# Designing a nanobody against a DUF4116 protein

The target is a DUF4116 domain-containing protein from Mycoplasmopsis cynos, possibly just one domain of it.

Target sequence: MLKIIKNLCLRRVKRNGSALQYVSEELRKDKAFMLEAVKRNGSALQYVSEELRGDRKFVLEAVKQNGEALWDASEELRKEFGKNRDIMLEASEAEW

Starting nanobody: QVKLEESGGGLVQAGGSLRLSCAASERTLNPLEMAWFRQAPGAEREFVAVIIVEFDTTYYADSVKGRFTISRDNAKVTVYLQMNNLKREDTAVYFCAVKARVYYGGTSSIKSYWGQGTQVTVSS

The predicted pose of the binder on its target:
Amino acid sequence: MLKIIKNLCLRRVKRNGSALQYVSEELRKDKAFMLEAVKRNGSALQYVSEELRGDRKFVLEAVKQNGEALWDASEELRKEFGKNRDIMLEASEAEW
Amino acid sequence: QVKLEESGGGLVQAGGSLRLSCAASERTLNPLEMAWFRQAPGAEREFVAVIIVEFDTTYYADSVKGRFTISRDNAKVTVYLQMNNLKREDTAVYFCAVKARVYYGGTSSIKSYWGQGTQVTVSS
Repeated sequence: MLKIIKNLCLRRVKRNGSALQYVSEELRKDKAFMLEAVKRNGSALQYVSEELRGDRKFVLEAVKQNGEALWDASEELRKEFGKNRDIMLEASEAEW
Repeated sequence: QVKLEESGGGLVQAGGSLRLSCAASERTLNPLEMAWFRQAPGAEREFVAVIIVEFDTTYYADSVKGRFTISRDNAKVTVYLQMNNLKREDTAVYFCAVKARVYYGGTSSIKSYWGQGTQVTVSS
């Protein structure tokens, strides 16, 4: 049941990340679900819980999966990651 | 509708220089990344250079490092590519590209915009 709901939601996210604005708060806290959503659409990071949006390890992994996620990270994390040449090259070259 | 317009291409002898410009029609565009790509006949489009707007940092493909410089105008959505010491292998159609944040009904997304391209031909 929950797996089917997650999969249906993820199909829509690729075309339109705003589909996530209606998902439950529990799904917004779900690291695996949100990471997969970000992989399909980098804008999905703007819909993660505030706790996950500030979680450096989670956000770094999200940016590695889809470099466009960087732009929805917190200002503090964008500043930190923007100084890392390897992260920025990976993020900039991945998806155009 | 956002349009990107490249200019400054043309025919140049090897060792010469060209300066490409690209301007966005929409001045309210919120650019995050501005970039140049190129495509030679029969090849796939390849990355040339990018500028990260928030940090004003630049990255280049290895094939153009030290010869090409990307820059932008802070006052408008305009990106430039200064190309020095041009080689025959630099012959290609050059495309500018912009990733920008766009807002729809209280949410936002990142969209990529592409120019139509400008031809650069380097003769021997």

The site is mostly helical and ends in a loop bearing the target's Trp96. The starting binder surrounds that tryptophan and the target's Trp71, with charged contacts nearby. Residues are numbered sequentially along each chain, without an antibody numbering scheme.

All structures and outcomes here are computed rather than measured, so real binding may differ. Each design changes the template, meaning the best binder so far, and is compared with it.

## Thr107 to Asn, Ser108 to Ala

Q: In the binder's CDR3, Thr107 rests on target Ser18, and Ser108's backbone hydrogen-bonds to target Gln46. Would Asn107 with Ala108 outcompete the template?

A: No, it is predicted to lose. No reliable bound structure emerges, and since alanine could make the same backbone bond, the cause is unclear.

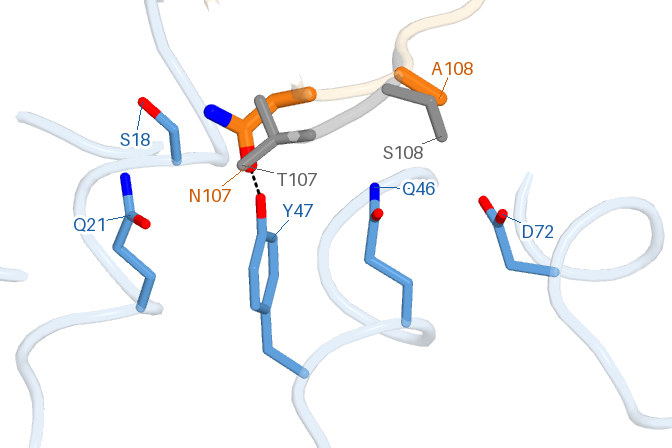
Thr107 to Asn and Ser108 to Ala near target Ser18 and Gln46, with old side chains gray, new ones orange and target residues blue. Each close-up shows one of several predicted models, with close polar atoms joined by dashes; only those that persist from model to model count as bonds in the text.

## Tyr59 to Trp, Arg101 to Leu

Q: CDR2's Tyr59 lies against target Arg85, Met88 and Leu89. CDR3's Arg101 bonds to target Trp71's backbone and salt-bridges Asp72. Is binding impaired by Trp59 with Leu101?

A: Yes, predicted binding is impaired, and the placement is uncertain. Leucine's side chain can make neither of arginine's polar bonds, which may contribute.

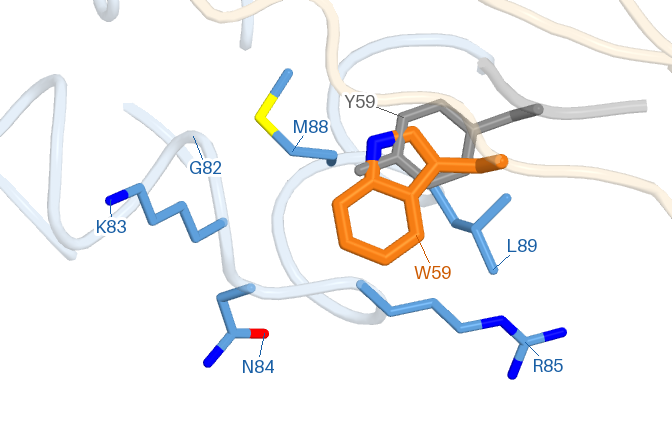
Tyr59 to Trp beside target Arg85, Met88 and Leu89.

## Glu33 to Pro, Val50 to Phe

Q: CDR1's Glu33 touches both target tryptophans and hydrogen-bonds to Trp71. CDR2's Val50 only grazes target Ser92. Is binding preserved with Pro33 and Phe50?

A: Preserved and improved, in the prediction, so this becomes the template. Pro33 gives up the hydrogen bond but still touches both tryptophans. Phe50 reaches target Trp71, Met88, Ala91, Ser92 and Trp96, probably filling a largely hydrophobic hollow. A repulsion between binder Lys65 and target Arg85 also disappears.

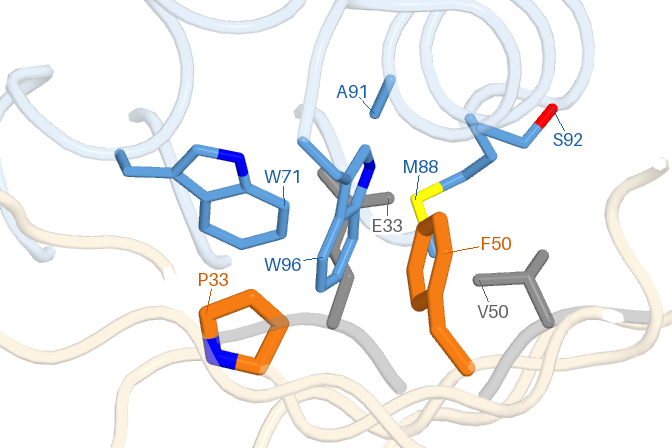
Glu33 to Pro and Val50 to Phe among target Trp71, Met88, Ser92 and Trp96.

## Thr57 to Asn, Tyr59 to Arg

Q: In CDR2, Thr57 skims target Gly82, while Tyr59 now contacts target Met88, Leu89 and Ser92. Would Asn57 with Arg59 hurt binding?

A: No, it is expected to help, and both are carried forward. Asn57 hydrogen-bonds to Gly82's backbone and touches Met88. Arg59 still lies along Met88 and Leu89, while bonding to Ser92 and salt-bridging target Glu93. The pair seems to add polar bonds at little cost in packing.

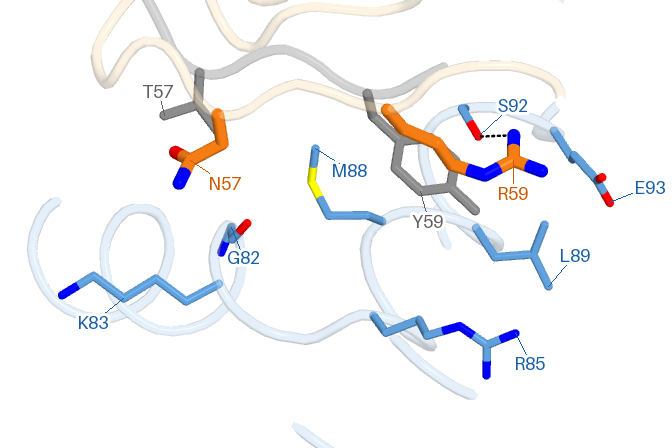
Thr57 to Asn and Tyr59 to Arg near target Gly82, Met88, Ser92 and Glu93.

## Ala35 to Gln, Arg101 to Lys

Q: CDR1's Ala35 sits against target Trp96, and Arg101 holds target Trp71's backbone and Asp72. Would Gln35 with Lys101 outcompete the template?

A: No, it is predicted to lose badly. Lys101 keeps both bonds and Gln35 adds one to target Ser92's backbone, although binder Thr107 loses one to target Tyr47. These contacts hardly explain so large a drop.

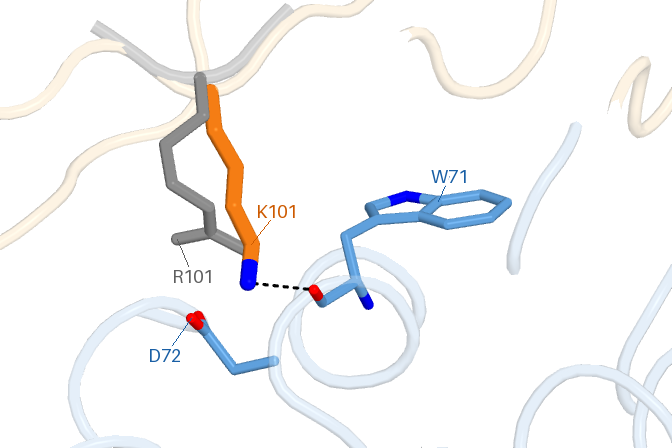
Arg101 to Lys beside target Trp71 and Asp72.

## Leu32 to Met, Glu54 to Tyr

Q: CDR1's Leu32 leans on target Trp71. CDR2's Glu54 salt-bridges target Arg78 but lies near the like-charged Glu75. Is binding impaired by Met32 with Tyr54?

A: Yes, severely in the model. Met32 only brushes Trp71, Tyr54 finds no stable partner, and binder Arg59 loses target Glu93. The Arg78 bridge may be worth the nearby repulsion.

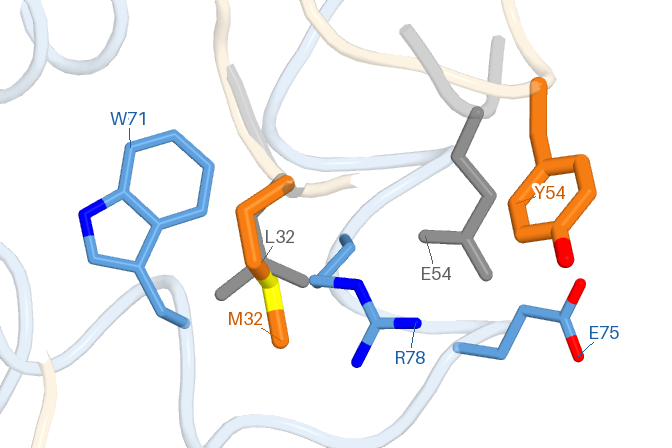
Leu32 to Met and Glu54 to Tyr near target Trp71, Glu75 and Arg78.

## Phe50 to Val, Ile110 to Met

Q: Binder Phe50 spans target Trp71, Met88, Ala91, Ser92 and Trp96, and CDR3's Ile110 touches target Glu68 and Trp71. Is binding preserved with Val50 and Met110?

A: No, predicted binding falls sharply, with no trustworthy complex. Valine probably underfills the hollow, though Met110 may share the blame.

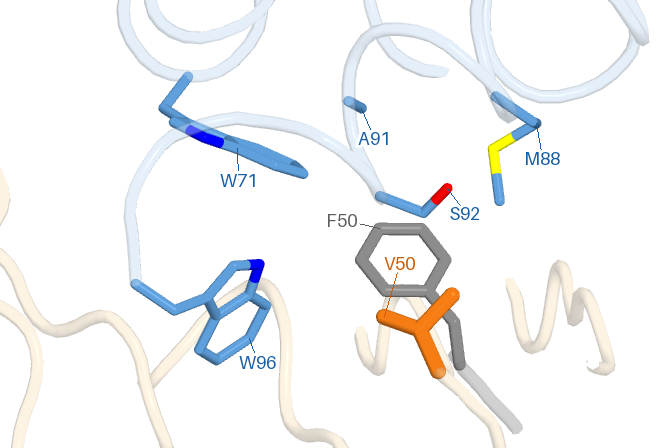
Phe50 to Val among target Trp71, Met88, Ser92 and Trp96.

## Phe50 to Tyr, Ser108 to Ala

Q: Binder Phe50 sits between the target's tryptophans and Met88, and Ser108's backbone bonds to target Gln46. Would Tyr50 with Ala108 hurt binding?

A: Yes, it is predicted to hurt greatly, and the binder has no convincing placement. The hollow may not accommodate a hydroxyl, but Ala108 was also in an earlier losing design.

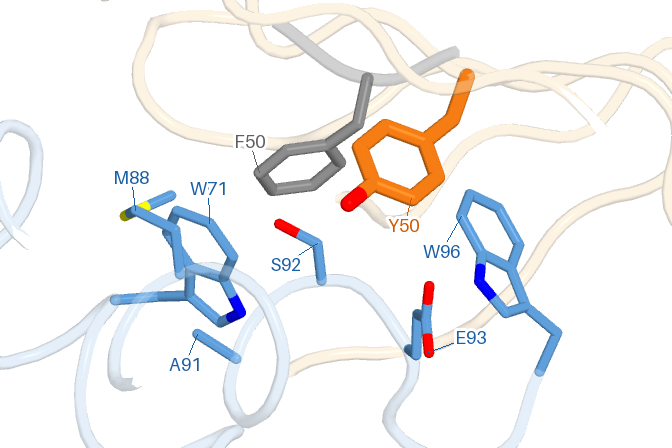
Phe50 to Tyr near target Trp71, Met88, Ser92 and Trp96.

## Lys99 to Arg, Thr107 to Ile

Q: CDR3's Lys99 touches target Trp96, salt-bridges Glu68 and bonds to Glu95's backbone. Thr107 touches target Ser18 and bonds to Tyr47. Would Arg99 with Ile107 outcompete the template?

A: No, it is expected to fall far behind. The Glu68 bridge survives, but the bonds to Glu95 and Tyr47 go, as do others to target Gln46 and Glu93. Keeping the charge is apparently not enough for this pair.

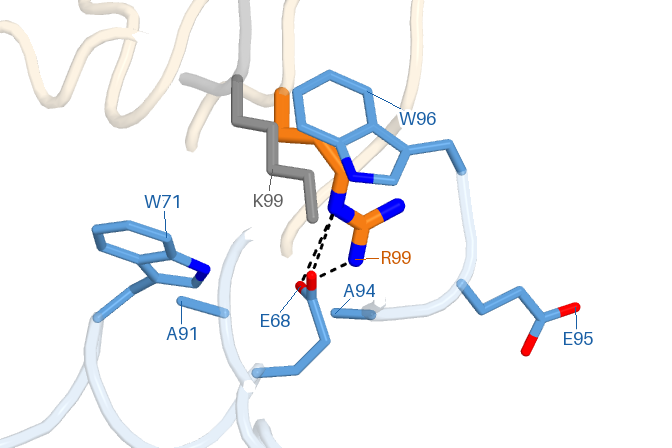
Lys99 to Arg near target Glu68, Glu95 and Trp96.

## Ala35 to Leu, Ala97 to Trp

Q: Ala35 in CDR1 and Ala97 in CDR3 both touch target Trp96. Is binding impaired by Leu35 with Trp97?

A: Yes, predicted binding is heavily impaired. Both reach target Ser92, and Trp97 also meets Glu93 and Trp96, but the binder shifts: Pro33 leaves Trp96 and Phe50 leaves target Trp71. The alanines probably leave room that Trp96 needs.

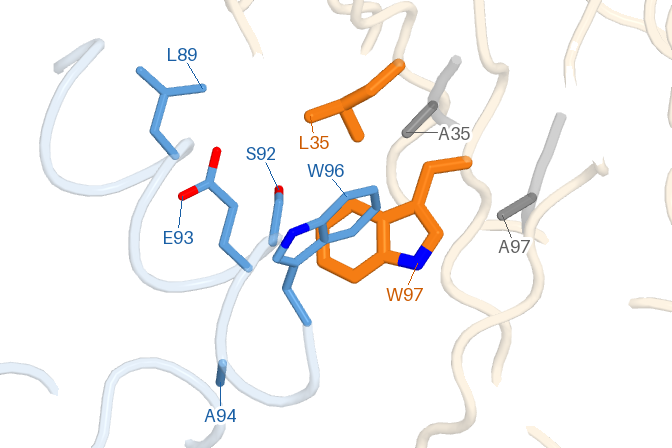
Ala35 to Leu and Ala97 to Trp near target Ser92, Glu93 and Trp96.

## Thr107 to Gly, Ser112 to Val

Q: In CDR3, Thr107 contacts target Ser18 and Tyr47, and Ser112 touches target Trp96. Is binding preserved with Gly107 and Val112?

A: Preserved and improved, by prediction, making this the template. Gly107 makes little contact, but binder Tyr104 now meets Ser18 and Gly106's backbone bonds to Tyr47. Glycine may let the loop settle, while Val112 offers Trp96 a more hydrophobic neighbor.

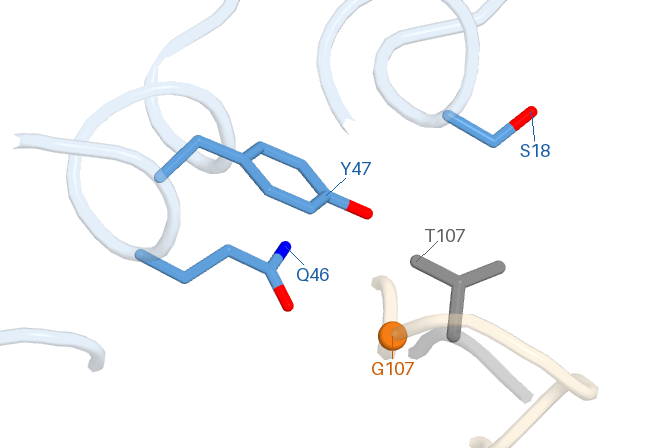
Thr107 to Gly near target Ser18, Gln46 and Tyr47.

## Pro33 to Ala, Phe50 to Val

Q: Binder Pro33 and Phe50 each touch both target tryptophans, with Phe50 also reaching Met88, Ala91 and Ser92. Would Ala33 with Val50 hurt binding?

A: Yes, the predicted harm is large. Ala33 keeps both contacts, but Val50 merely grazes Ser92 and Trp96, and binder Phe47, Asn57 and Arg59 each lose a contact. That points toward the missing ring.

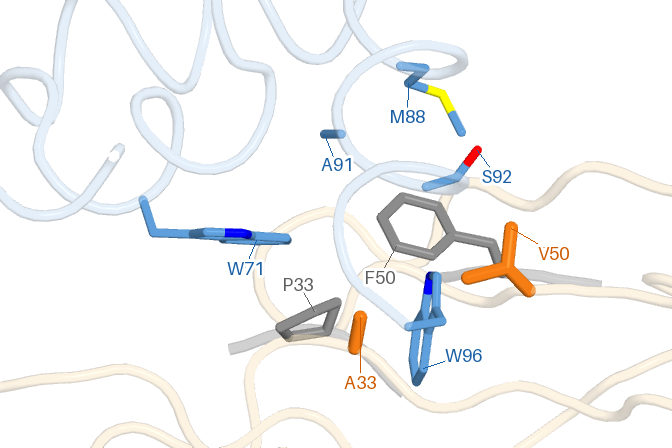
Pro33 to Ala and Phe50 to Val among target Trp71, Met88, Ser92 and Trp96.

## Phe50 to Asp, Ile52 to Leu

Q: CDR2's Phe50 and Ile52 both press on target Trp71 and Met88. Would Asp50 with Leu52 outcompete the template?

A: No, it is predicted to lose by a wide margin, with no dependable bound structure. Burying a charge among hydrophobic residues is probably costly.

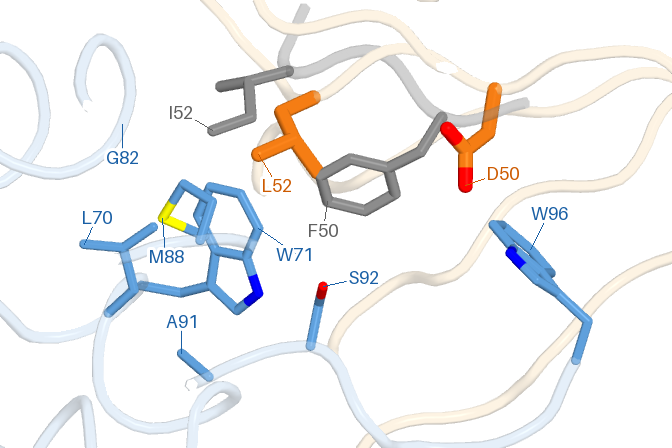
Phe50 to Asp and Ile52 to Leu near target Trp71 and Met88.

## Leu32 to Asn, Pro33 to Gln

Q: In CDR1, Leu32 touches target Trp71, and Pro33 touches Trp71 and Trp96. Is binding impaired by Asn32 with Gln33?

A: Yes, strongly in the model. Those contacts persist and Gln33 adds target Ser92, but binder Phe50 loses target Trp71 and Met88. The polar pair may disturb the ring's seating.

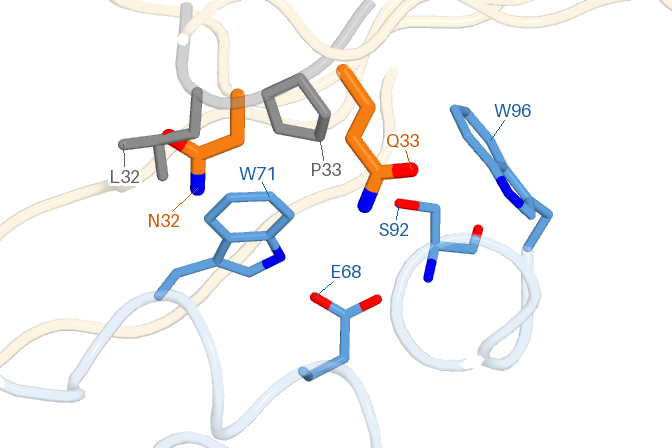
Leu32 to Asn and Pro33 to Gln near target Trp71, Ser92 and Trp96.

## Phe50 to Gln, Ser109 to Pro

Q: Binder Phe50 occupies the hollow by target Trp71, while CDR3's Ser109 hardly reaches target Ser43. Is binding preserved with Gln50 and Pro109?

A: No, predicted binding is much reduced, and the placement is unresolved. Glutamine is a polar substitute for a hydrophobic ring, and proline could also distort CDR3.

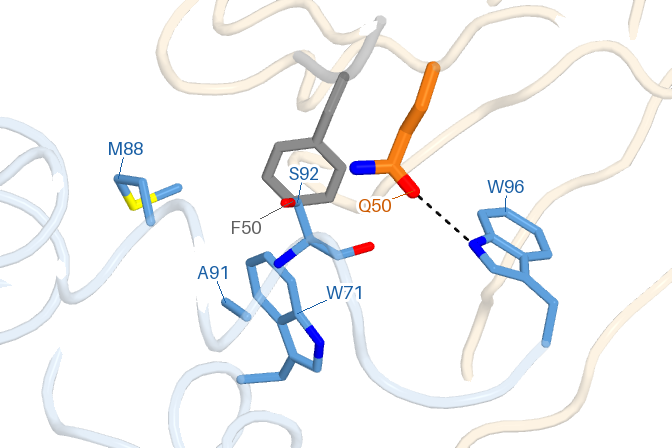
Phe50 to Gln among target Trp71, Met88, Ser92 and Trp96.

## Phe50 to Ile, Gly107 to Ser

Q: Binder Phe50 bridges the target's tryptophans, and Gly107 lightly brushes target Gln46 and Tyr47. Would Ile50 with Ser107 hurt binding?

A: Yes, it is predicted to hurt considerably. Ile50 reaches only target Ser92, suggesting that hydrophobicity alone is insufficient. Ser107 bonds to Tyr47, but binder Gly106 loses its own bond there and Tyr104 stops resting on target Ser18.

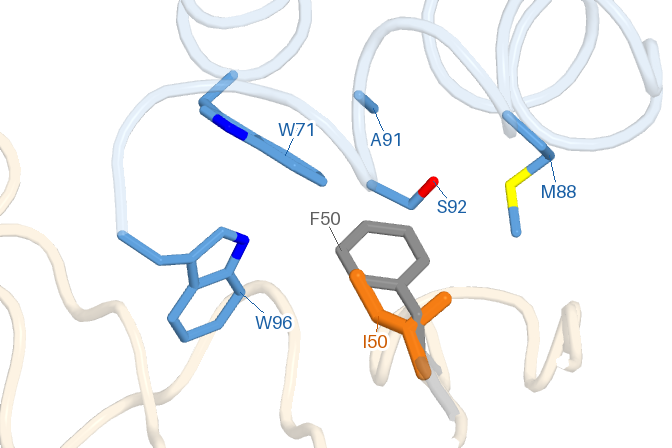
Phe50 to Ile near target Trp71, Met88, Ser92 and Trp96.

## Ile52 to Val, Glu54 to Pro

Q: In CDR2, Ile52 touches target Trp71 and Met88, and Glu54 salt-bridges target Arg78. Would Val52 with Pro54 outcompete the template?

A: No, it is expected to do far worse. Val52 keeps its partners, but Pro54 has no lasting contact and binder Phe55 also leaves Arg78. Losing the hold on Arg78 is a plausible cause.

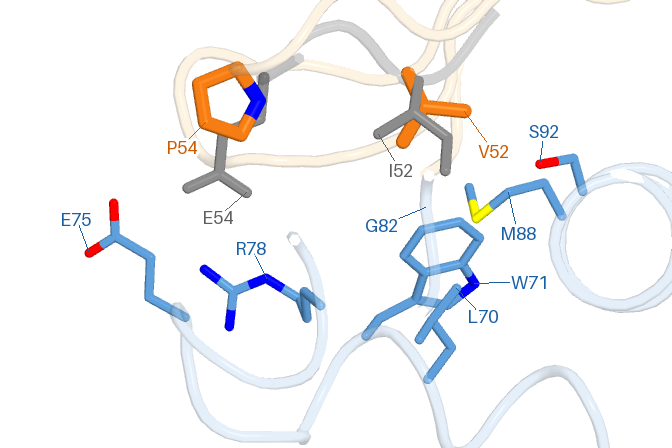
Ile52 to Val and Glu54 to Pro near target Trp71, Arg78 and Met88.

## What this target wants

The best design carries Pro33, Phe50, Asn57, Arg59, Gly107 and Val112. It is predicted to bind far better than the starting nanobody, with a confidently modelled interface.

Final sequence: QVKLEESGGGLVQAGGSLRLSCAASERTLNPLPMAWFRQAPGAEREFVAFIIVEFDNTRYADSVKGRFTISRDNAKVTVYLQMNNLKREDTAVYFCAVKARVYYGGGSSIKVYWGQGTQVTVSS

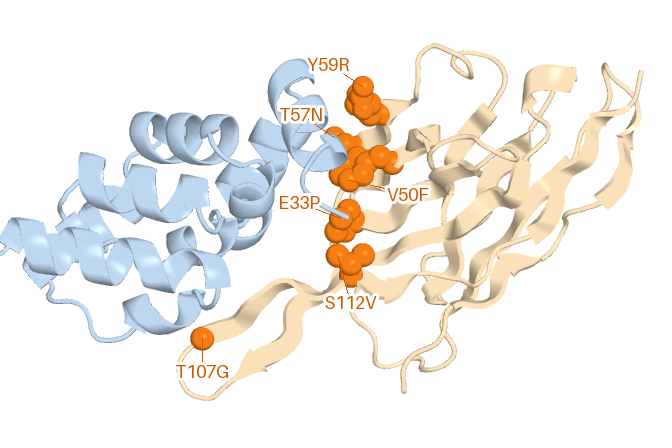
The final complex, with the target pale blue, the binder pale orange and side chains that differ from the start as orange spheres.

Changes came in pairs, so single positions are judged by inference. The predictions favor a hydrophobic center: binder Phe50 between target Trp71, Met88 and Trp96, supported by Leu32, Pro33, Ile52 and Ile110. Target Trp96 appears to want small side chains at binder positions 35 and 97, within a lining of Phe37, Val112 and Trp114.

Around that center, they favor binder Glu54 facing target Arg78, Lys99 facing Glu68, and Arg101 facing Asp72. Binder Asn57 and Arg59 supply hydrogen bonds to target Gly82 and Ser92, although the Glu93 bridge is absent from the final model. Glycine at binder position 107 seems to let its neighbors engage target Ser18 and Tyr47.

The predictions argue against replacing the binder's Phe50, enlarging Ala35 or Ala97, making positions 32 and 33 polar, or removing Glu54's charge. Even conservative swaps at binder positions 99 and 101 came in designs predicted to be much weaker.